# A minibinder against a polymerase beta nucleotidyltransferase domain protein

The target was the polymerase beta nucleotidyltransferase domain-containing protein from Chromatocurvus halotolerans.

Target sequence: MAREYTRCPVWTDQLRIFTLKPSTREQIALSTQNANLSDDPAPLERLSGFLRDQPDVEFAVLVGSRADGSAIPCSDWDIALQLQRKENTYMGELARMETLRHEAATLLDTDPDRVDLISAPSAKLAMRDLIANHGIVLTDSTSLPWLHFLQRTWRDLEDYYWDDLYGS

Starting binder: MPSLPEIARFEPETAYEAGQALELYIEYQERNPGPPSPEARELAERLIEIIRREGIRAYIESRRRAR

In silico complex, binder last:
């Protein structure tokens, strides 16, 4: 049964999250607590475990209000991910993303229309900044695809800030 | 190329130090395929945490000084 989408009162203490930058594992726990969907961390943990089990998912990262501590119960779930490359990438990737979106909605116990999947390789620099620096990693936080994404994104951000400072 | 024990003995406290150690760690993992040991994973997680805690600006500054 799909959950009823009730009105979204603000009832979580968001300020405690912003005073610390905890480890990736602690960030998942704190984000789940702040997401506070019913004070139950199990949906996000189920999603994380499912995504880790998908051999074609190179990494997945929770972003948006559910990651930054500003979520309310009716907030959307924004998940950035990178899929392993395959021969038929465009249409195959779209179909795979749709399958993952529905499975994520089931695991999160929410409507599929509340789940947004973001392709990390296609994201603009501002979104990559959010993924790399403010997201909650749902998969192996030490995998080479993730570390390469971090490294590339941080280098691109350096170029952007250099241009901003000196007008390149 | 430093070994993982040499990287692990580097106890970075700033994004500058962590950034340099993380670059070495990535190069190590590229040359040593396969699942990392628990110690290697803990090192990588700690380095990323220092960078994210200090903020991207501090990391960028550390890379600029290394050049």
């Amino acid at each position: 049964m799909a959950r009823e989408y009730t009105r979204c009162p603000v009832w979580t203490d968001q300020l405690r999250i912003f005073t610390l930058k905890p480890s990736t594992r602690e960030q998942i726990a704190l984000s789940t607590q702040n997401a506070n969907l019913s004070d139950d961390p199990a949906p996000l943990e189920r999603l994380s475990g499912f995504l880790r089990d998908q051999p074609d998912v190179e990494f997945a990262v929770l972003v948006g209000s559910r990651a930054d501590g500003s979520a309310i119960p009716c907030s959307d779930w924004d998940i950035a991910l990178q899929l392993q490359r395959k021969e038929n990438t465009y249409m195959g990737e779209l179909a795979r993303m749709e399958t993952l979106r529905h499975e994520a909605a089931t695991l999160l116990d929410t409507d599929p229309d509340r789940v947004d999947l973001i392709s990390a390789p296609s994201a603009k620099l501002a979104m990559r900044d959010l993924i790399a620096n403010h997201g909650i990693v749902l998969t192996d936080s030490t995998s080479l695809p993730w570390l390469h994404f971090l490294q590339r994104t941080w280098r691109d951000l350096e170029d952007y800030y250099w241009d901003d400072l000196y007008g390149s | 190329m430093p070994s993982l024990p040499e990287i692990a003995r580097f106890e970075p406290e700033t994004a500058y130090e962590a950034g340099q150690a993380l670059e070495l760690y990535i190069e190590y993992q590229e040359r040593n395929p396969g699942p990392p040991s628990p110690e290697a994973r803990e090192l990588a997680e700690r380095l990323i945490e220092i960078i994210r805690r200090e903020g991207i600006r501090a990391y960028i500054e550390s890379r600029r000084r290394a050049r």

Nothing was measured at the bench, so every structure and every effect on binding here is a model's prediction.

## Binder helix 3

Round 1 made the swap R52->N in the starting design, the initial running best. Binder R52 lay against target N133 and hydrogen-bonded to the backbone of N133 and G135. The binder bearing R52->N was predicted to engage the target less tightly than the running best did, and the swap was dropped. N52 made no lasting contact, and binder I48 lost its hold on target L150. Asparagine can donate hydrogen bonds too, but it was probably too short to reach the backbone carbonyls available to arginine.

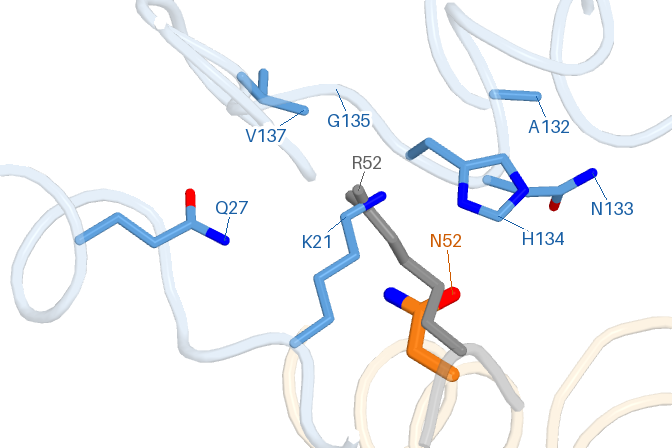
R52->N near target A132, N133, H134 and G135, with the old side chain gray, the new one orange and the target's residues blue. The close-ups each come from a single predicted structure, whose polar contacts are dashed; the description keeps to bonds found in a majority of the models.

Round 2 tried E49->M, at a glutamate that only grazed target K21. The binder with this swap matched the running best in the prediction and was not kept. M49 found no stable partner on the target. The glancing approach to the lysine had evidently been worth little.

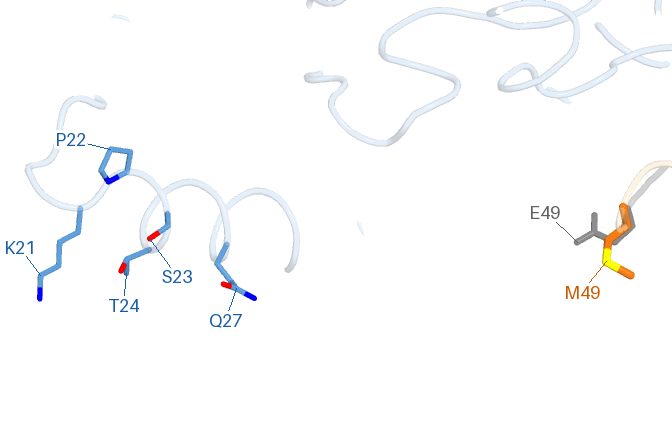
E49->M, with target K21, P22, S23, T24 and Q27.

Round 3 tested E45->T. Binder E45 hydrogen-bonded to target S141 and rested on T142. Set against the running best, the variant was modelled as an equivalent binder, so glutamate stayed. The shorter threonine lost the hydrogen bond and just brushed T142. An exposed hydrogen bond often gains little over the bonds both partners could make with water, which may be why this one went unmissed.

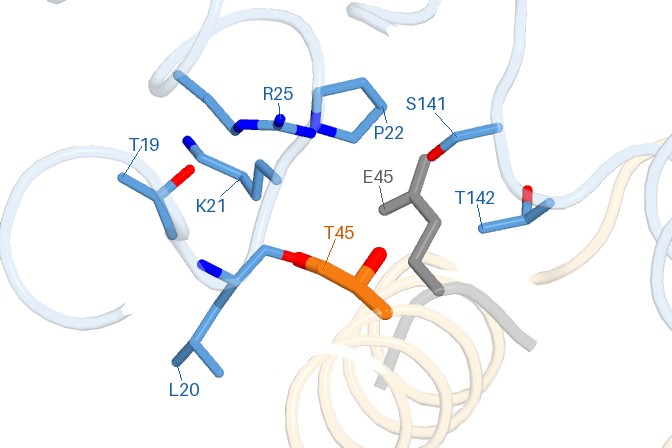
E45->T, with target S141, T142 and the nearby T19 to P22 stretch.

## Facing target L147, Q151 and W154

Round 4 brought I26->L to helix 2, where the isoleucine sat against target L147 and Q151. The binder bearing it was predicted to engage the target far less tightly than the running best did, and it was discarded. L26 touched the same residues, so the contacts did not explain the drop. Isoleucine branches at the beta carbon and leucine one carbon farther out, and a close fit may have depended on that difference in shape.

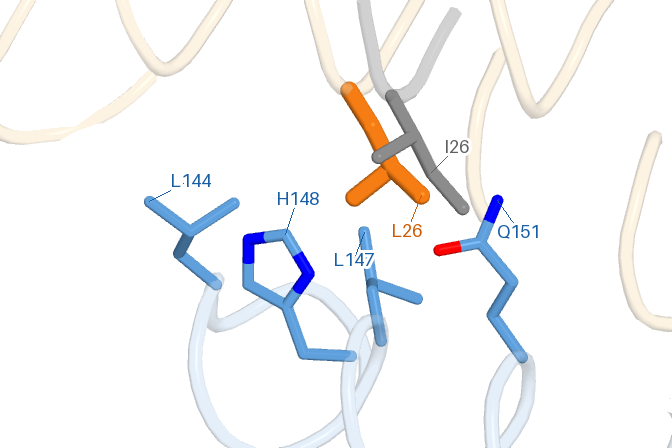
I26->L among target L144, L147, H148 and Q151.

Round 5 put I56->P into helix 4, replacing a side chain that contacted target N133, W154 and L157. The proline binder was computed to match the running best and was not taken forward. P56 kept only N133, while neighbouring binder R57 came to rest on target Y161. That contact may have offset the losses. Proline is also tolerated best in a helix's first turn, and position 56 lay near the start of this one.

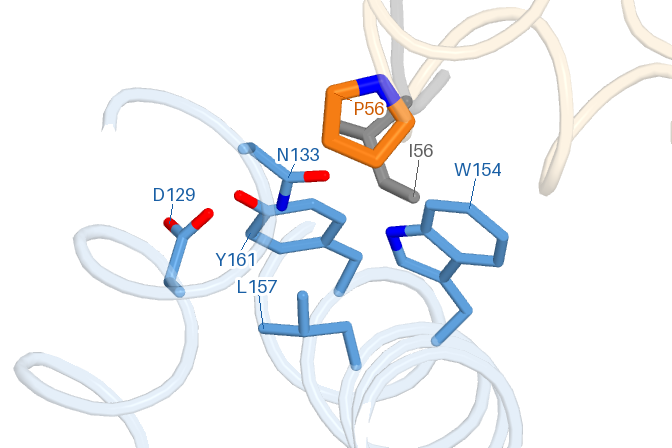
I56->P, with target N133, W154, L157 and Y161.

Round 6 tried L22->F in helix 2, where the leucine's partner was target W154. The L22->F variant, set against the running best, was a stronger predicted binder and took its place. F22 retained W154 and also reached L147, L150 and Q151. The binder settled into a somewhat different position, bringing its I56 onto target Y161 and its R64 onto Y166, while I48 left L147 and I60 left L157. The broad ring probably filled a largely hydrophobic stretch of the target helix that leucine had only partly covered.

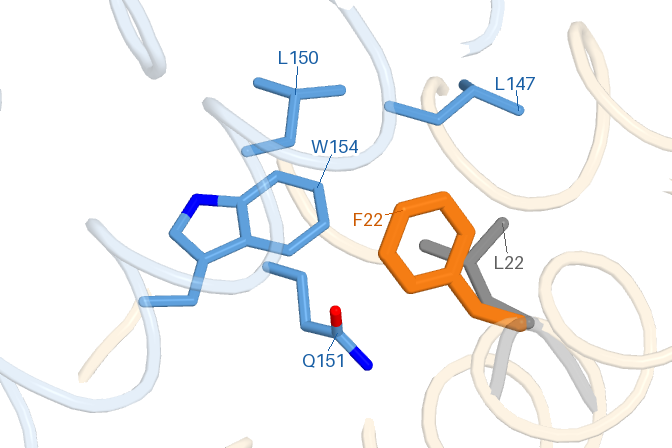
L22->F with target L147, L150, Q151 and W154, the old binder laid onto the new pose.

## Across the three contacting helices

Round 7 made E23->Q on the binder now carrying F22. E23 lay against target Q151, hydrogen-bonded to it and formed a salt bridge with R155. The binder bearing E23->Q was expected to engage the target about as tightly as the running best did, and the swap was left behind. The neutral amide kept a hydrogen bond to Q151 but gave up the salt bridge and the packing. The charge pair therefore seemed dispensable.

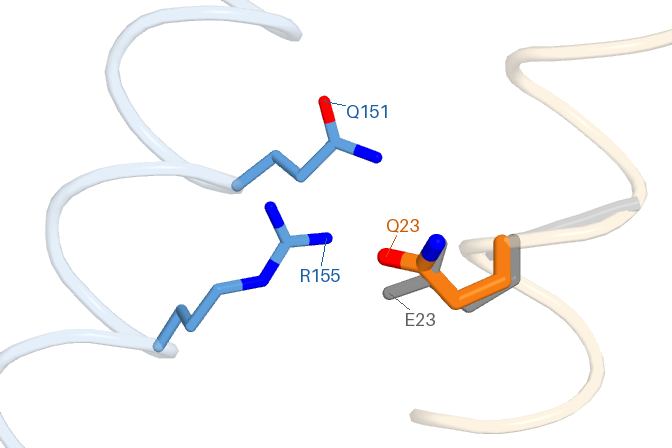
E23->Q beside target Q151 and R155.

Round 8 tested R53->F in helix 3, at an arginine with no persistent target contact. The binder with this swap underperformed the running best in the prediction and was set aside. F53 only skimmed target S23, the binder moved on the target, and binder Q29 gained a hydrogen bond to the backbone of T142. These contacts gave no clear reason for the loss. Possibly the ring, with little to bury itself against, favored a poorer placement.

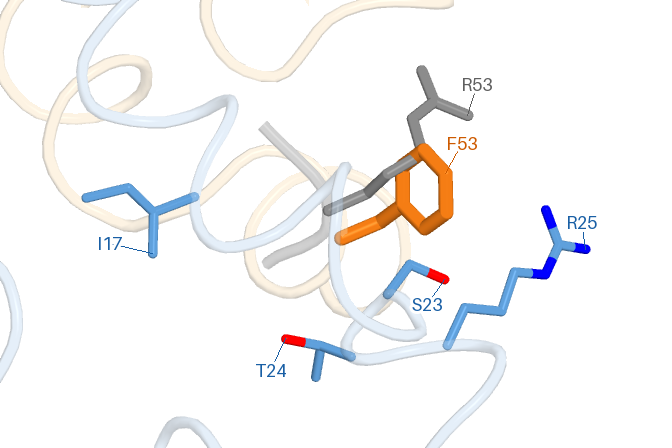
R53->F, with target I17, S23, T24 and R25.

Round 9 introduced I60->N in helix 4, where the isoleucine leaned on target E158 and Y161. Compared with the running best, the variant was modelled as a weaker binder, so isoleucine remained. N60 hydrogen-bonded to E158 and the backbone of W154 and still lay against E158, but it left Y161. The binder repositioned, its Y59 meeting target W154 and its R63 meeting R155. Meanwhile F22 and E23 lost their packing against Q151, and E23 lost its salt bridge. The new polar bonds apparently did not repay the lost nonpolar contact and the disturbance to helix 2.

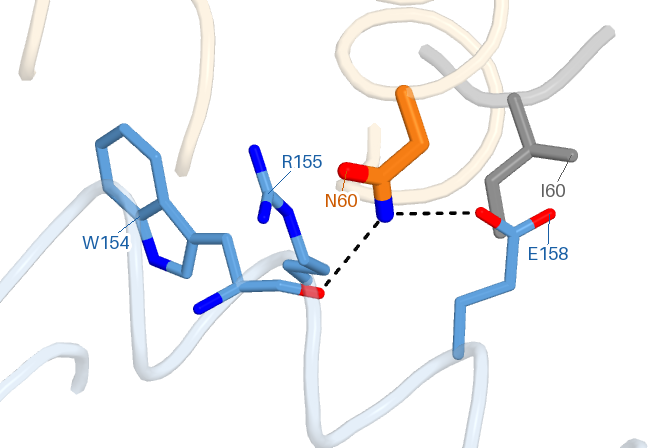
I60->N with target W154, R155 and E158, the old binder laid onto the new pose.

## The target's W154 helix and D140 loop

Round 10 tried G19->L in helix 2, where the glycine had no regular contact with the target. The binder bearing G19->L was predicted to engage the target more tightly than the running best did, and it became the new running best, with both L19 and F22. The leucine settled against target W154. As the binder adjusted its position, its Q29 hydrogen-bonded to the backbone of T142 and its I56 reached E158, while R63 lost its salt bridge to E158. Covering more of the tryptophan was the likely benefit. Leucine also favors a helix much more than glycine does, which may have helped.

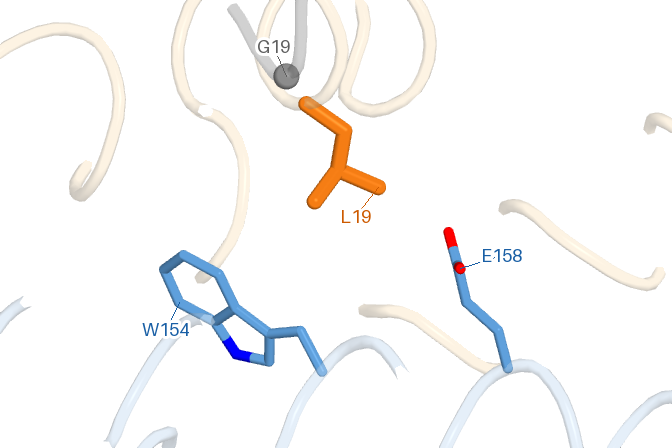
G19->L, with target W154 and E158.

Round 11 returned to position 23 with E23->D. The glutamate still packed and hydrogen-bonded against target Q151 and paired with R155. The aspartate binder matched the running best in the model and was not adopted. D23 preserved the hydrogen bond and salt bridge, though not the packing. Taken with E23->Q, this suggested that neither length nor charge was critical here. Both variants kept a bond to Q151, so its own value went untested.

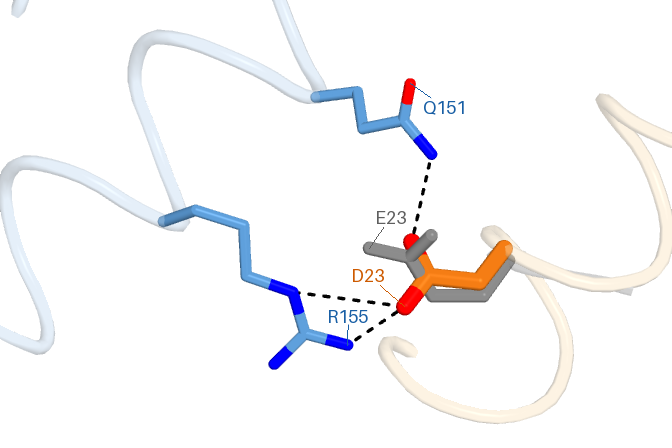
E23->D beside target Q151 and R155.

Round 12 reversed a charge in helix 3 with R41->E. Binder R41 formed a salt bridge with target D140, and both touched and hydrogen-bonded to T142. Set against the running best, the variant was an equivalent predicted binder, and arginine was retained. E41 still lay on T142, now joined by binder A44, but its negative charge sat close to that of D140. Water may have screened the repulsion at this loop, or the added contact may have compensated.

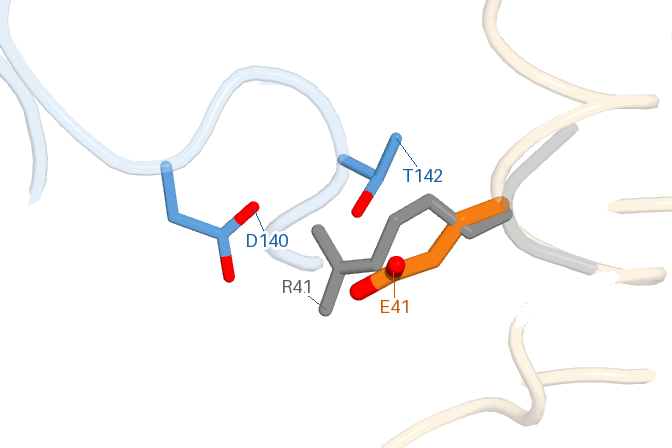
R41->E, with target D140 and T142.

Round 13 made I51->W, also in helix 3, at an isoleucine resting against target W154. The binder bearing it was computed to engage the target less tightly than the running best did and went no further. W51 touched W154 as before, without finding another partner. Binder R63 regained its salt bridge with E158 and R64 hydrogen-bonded to Y166, but R52 lost a hydrogen bond it had by then formed to the backbone of target A132. The bulky indole may have crowded a space that isoleucine already filled and unsettled the adjacent arginine.

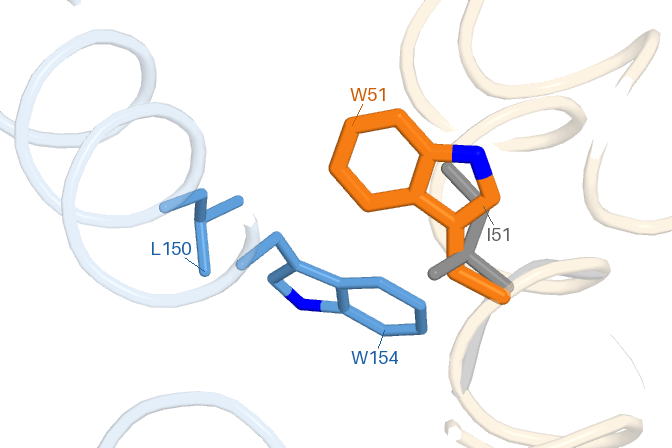
I51->W next to target L150 and W154.

## Helices 2 and 3 and the binder's tail

Round 14 tested Q20->R in helix 2, where the glutamine had no settled partner on the target. The binder with Q20->R was predicted to match the running best, which stayed as it was. R20 found no partner either. Although next in sequence to L19, this position presumably pointed toward solvent, where either polar side chain would be comfortable.

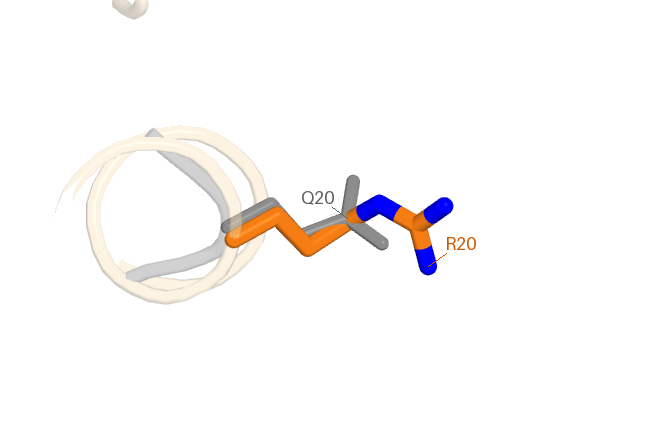
Q20->R, with no target residue close enough to be drawn.

Round 15 tried E45->L, at the glutamate that hydrogen-bonded to target S141 and lay on T142. The variant was modelled as equivalent in binding to the running best and was not carried on. L45 kept the T142 contact without the hydrogen bond. Binder R41 now bonded to S141 instead, L19 reached target R155, and R57 formed a salt bridge with D164. With threonine also tolerated, position 45 seemed to ask for no particular chemistry.

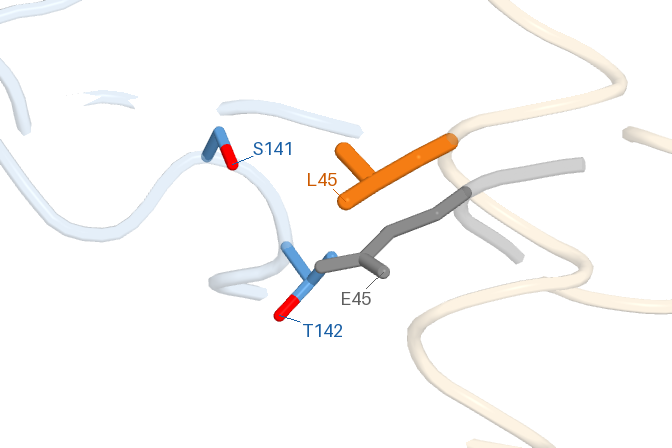
E45->L beside target S141 and T142.

Round 16 made R67->Q at the binder's C terminus, where the arginine was only in marginal contact with target W162. The binder bearing it was expected to engage the target as tightly as the running best did, so nothing changed. Q67 had the same faint contact. A terminal residue outside the helix was probably too mobile to contribute much.

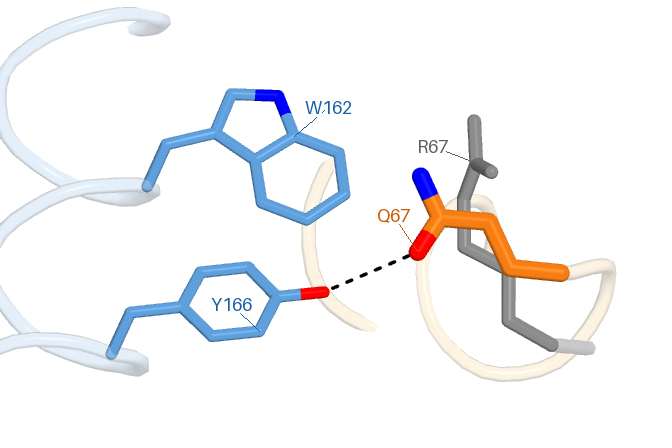
R67->Q, with target W162 and Y166.

Round 17 tested I26->W, replacing the isoleucine that lay against target L147 and Q151. The binder with this swap underperformed the running best by a wide predicted margin and was rejected. W26 kept both partners and added H148. However, binder F22 came away from target L150, and Q29 lost both its contact with L144 and its hydrogen bond to the T142 backbone. The ring may have propped helix 2 away from the target. Since leucine had also fared badly, the site appeared sensitive to shape as well as size.

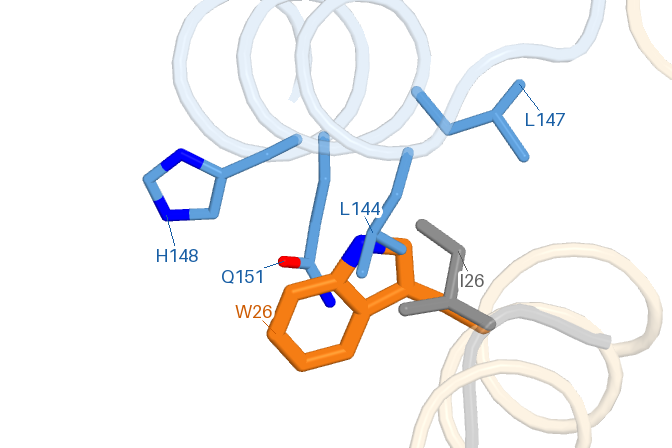
I26->W among target L144, L147, H148 and Q151.

## What the target wants from a binder

The best design overall was the one from round 10, carrying G19->L + L22->F. It was predicted to bind far better than the starting design, and its interface was modelled with confidence.

Final binder: MPSLPEIARFEPETAYEALQAFELYIEYQERNPGPPSPEARELAERLIEIIRREGIRAYIESRRRAR

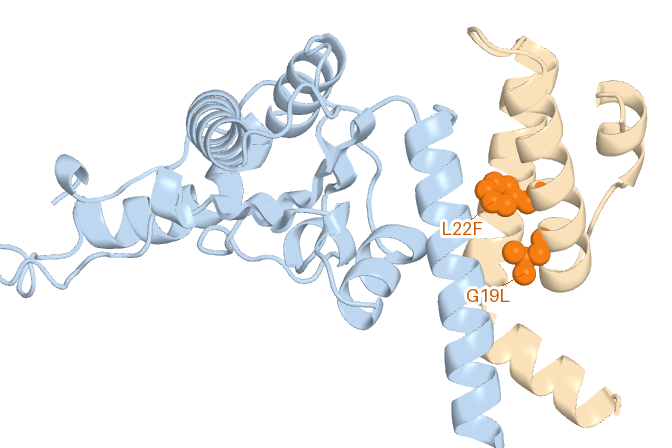
The whole final complex, with the target pale blue, the binder pale orange and the side chains that differ from the start, L19 and F22, as orange spheres.

The predictions favored well-fitted hydrophobic cover of the target helix bearing L147, L150, Q151 and W154. Target W154 was the hub, contacted by binder L19, F22, I48, I51 and I56. Leucine was preferred to glycine at binder position 19, and an aromatic ring to leucine at 22. Isoleucine was favored at 26 above all, and also at 51 and at 60, which faced target E158, Y161 and W162. Among the polar contacts, the clearest preference was for the long arginine at 52, reaching the target backbone at A132, N133 and G135.

The predictions were indifferent to the swaps tried at binder positions 20, 23, 41, 45, 49, 56 and 67, even when a salt bridge or hydrogen bond was lost. They argued against reshaping I26, putting tryptophan at 51, shortening R52, placing phenylalanine at 53 or trading I60 for a small polar residue. Added bulk was favored only where there seemed to be unfilled room beside W154.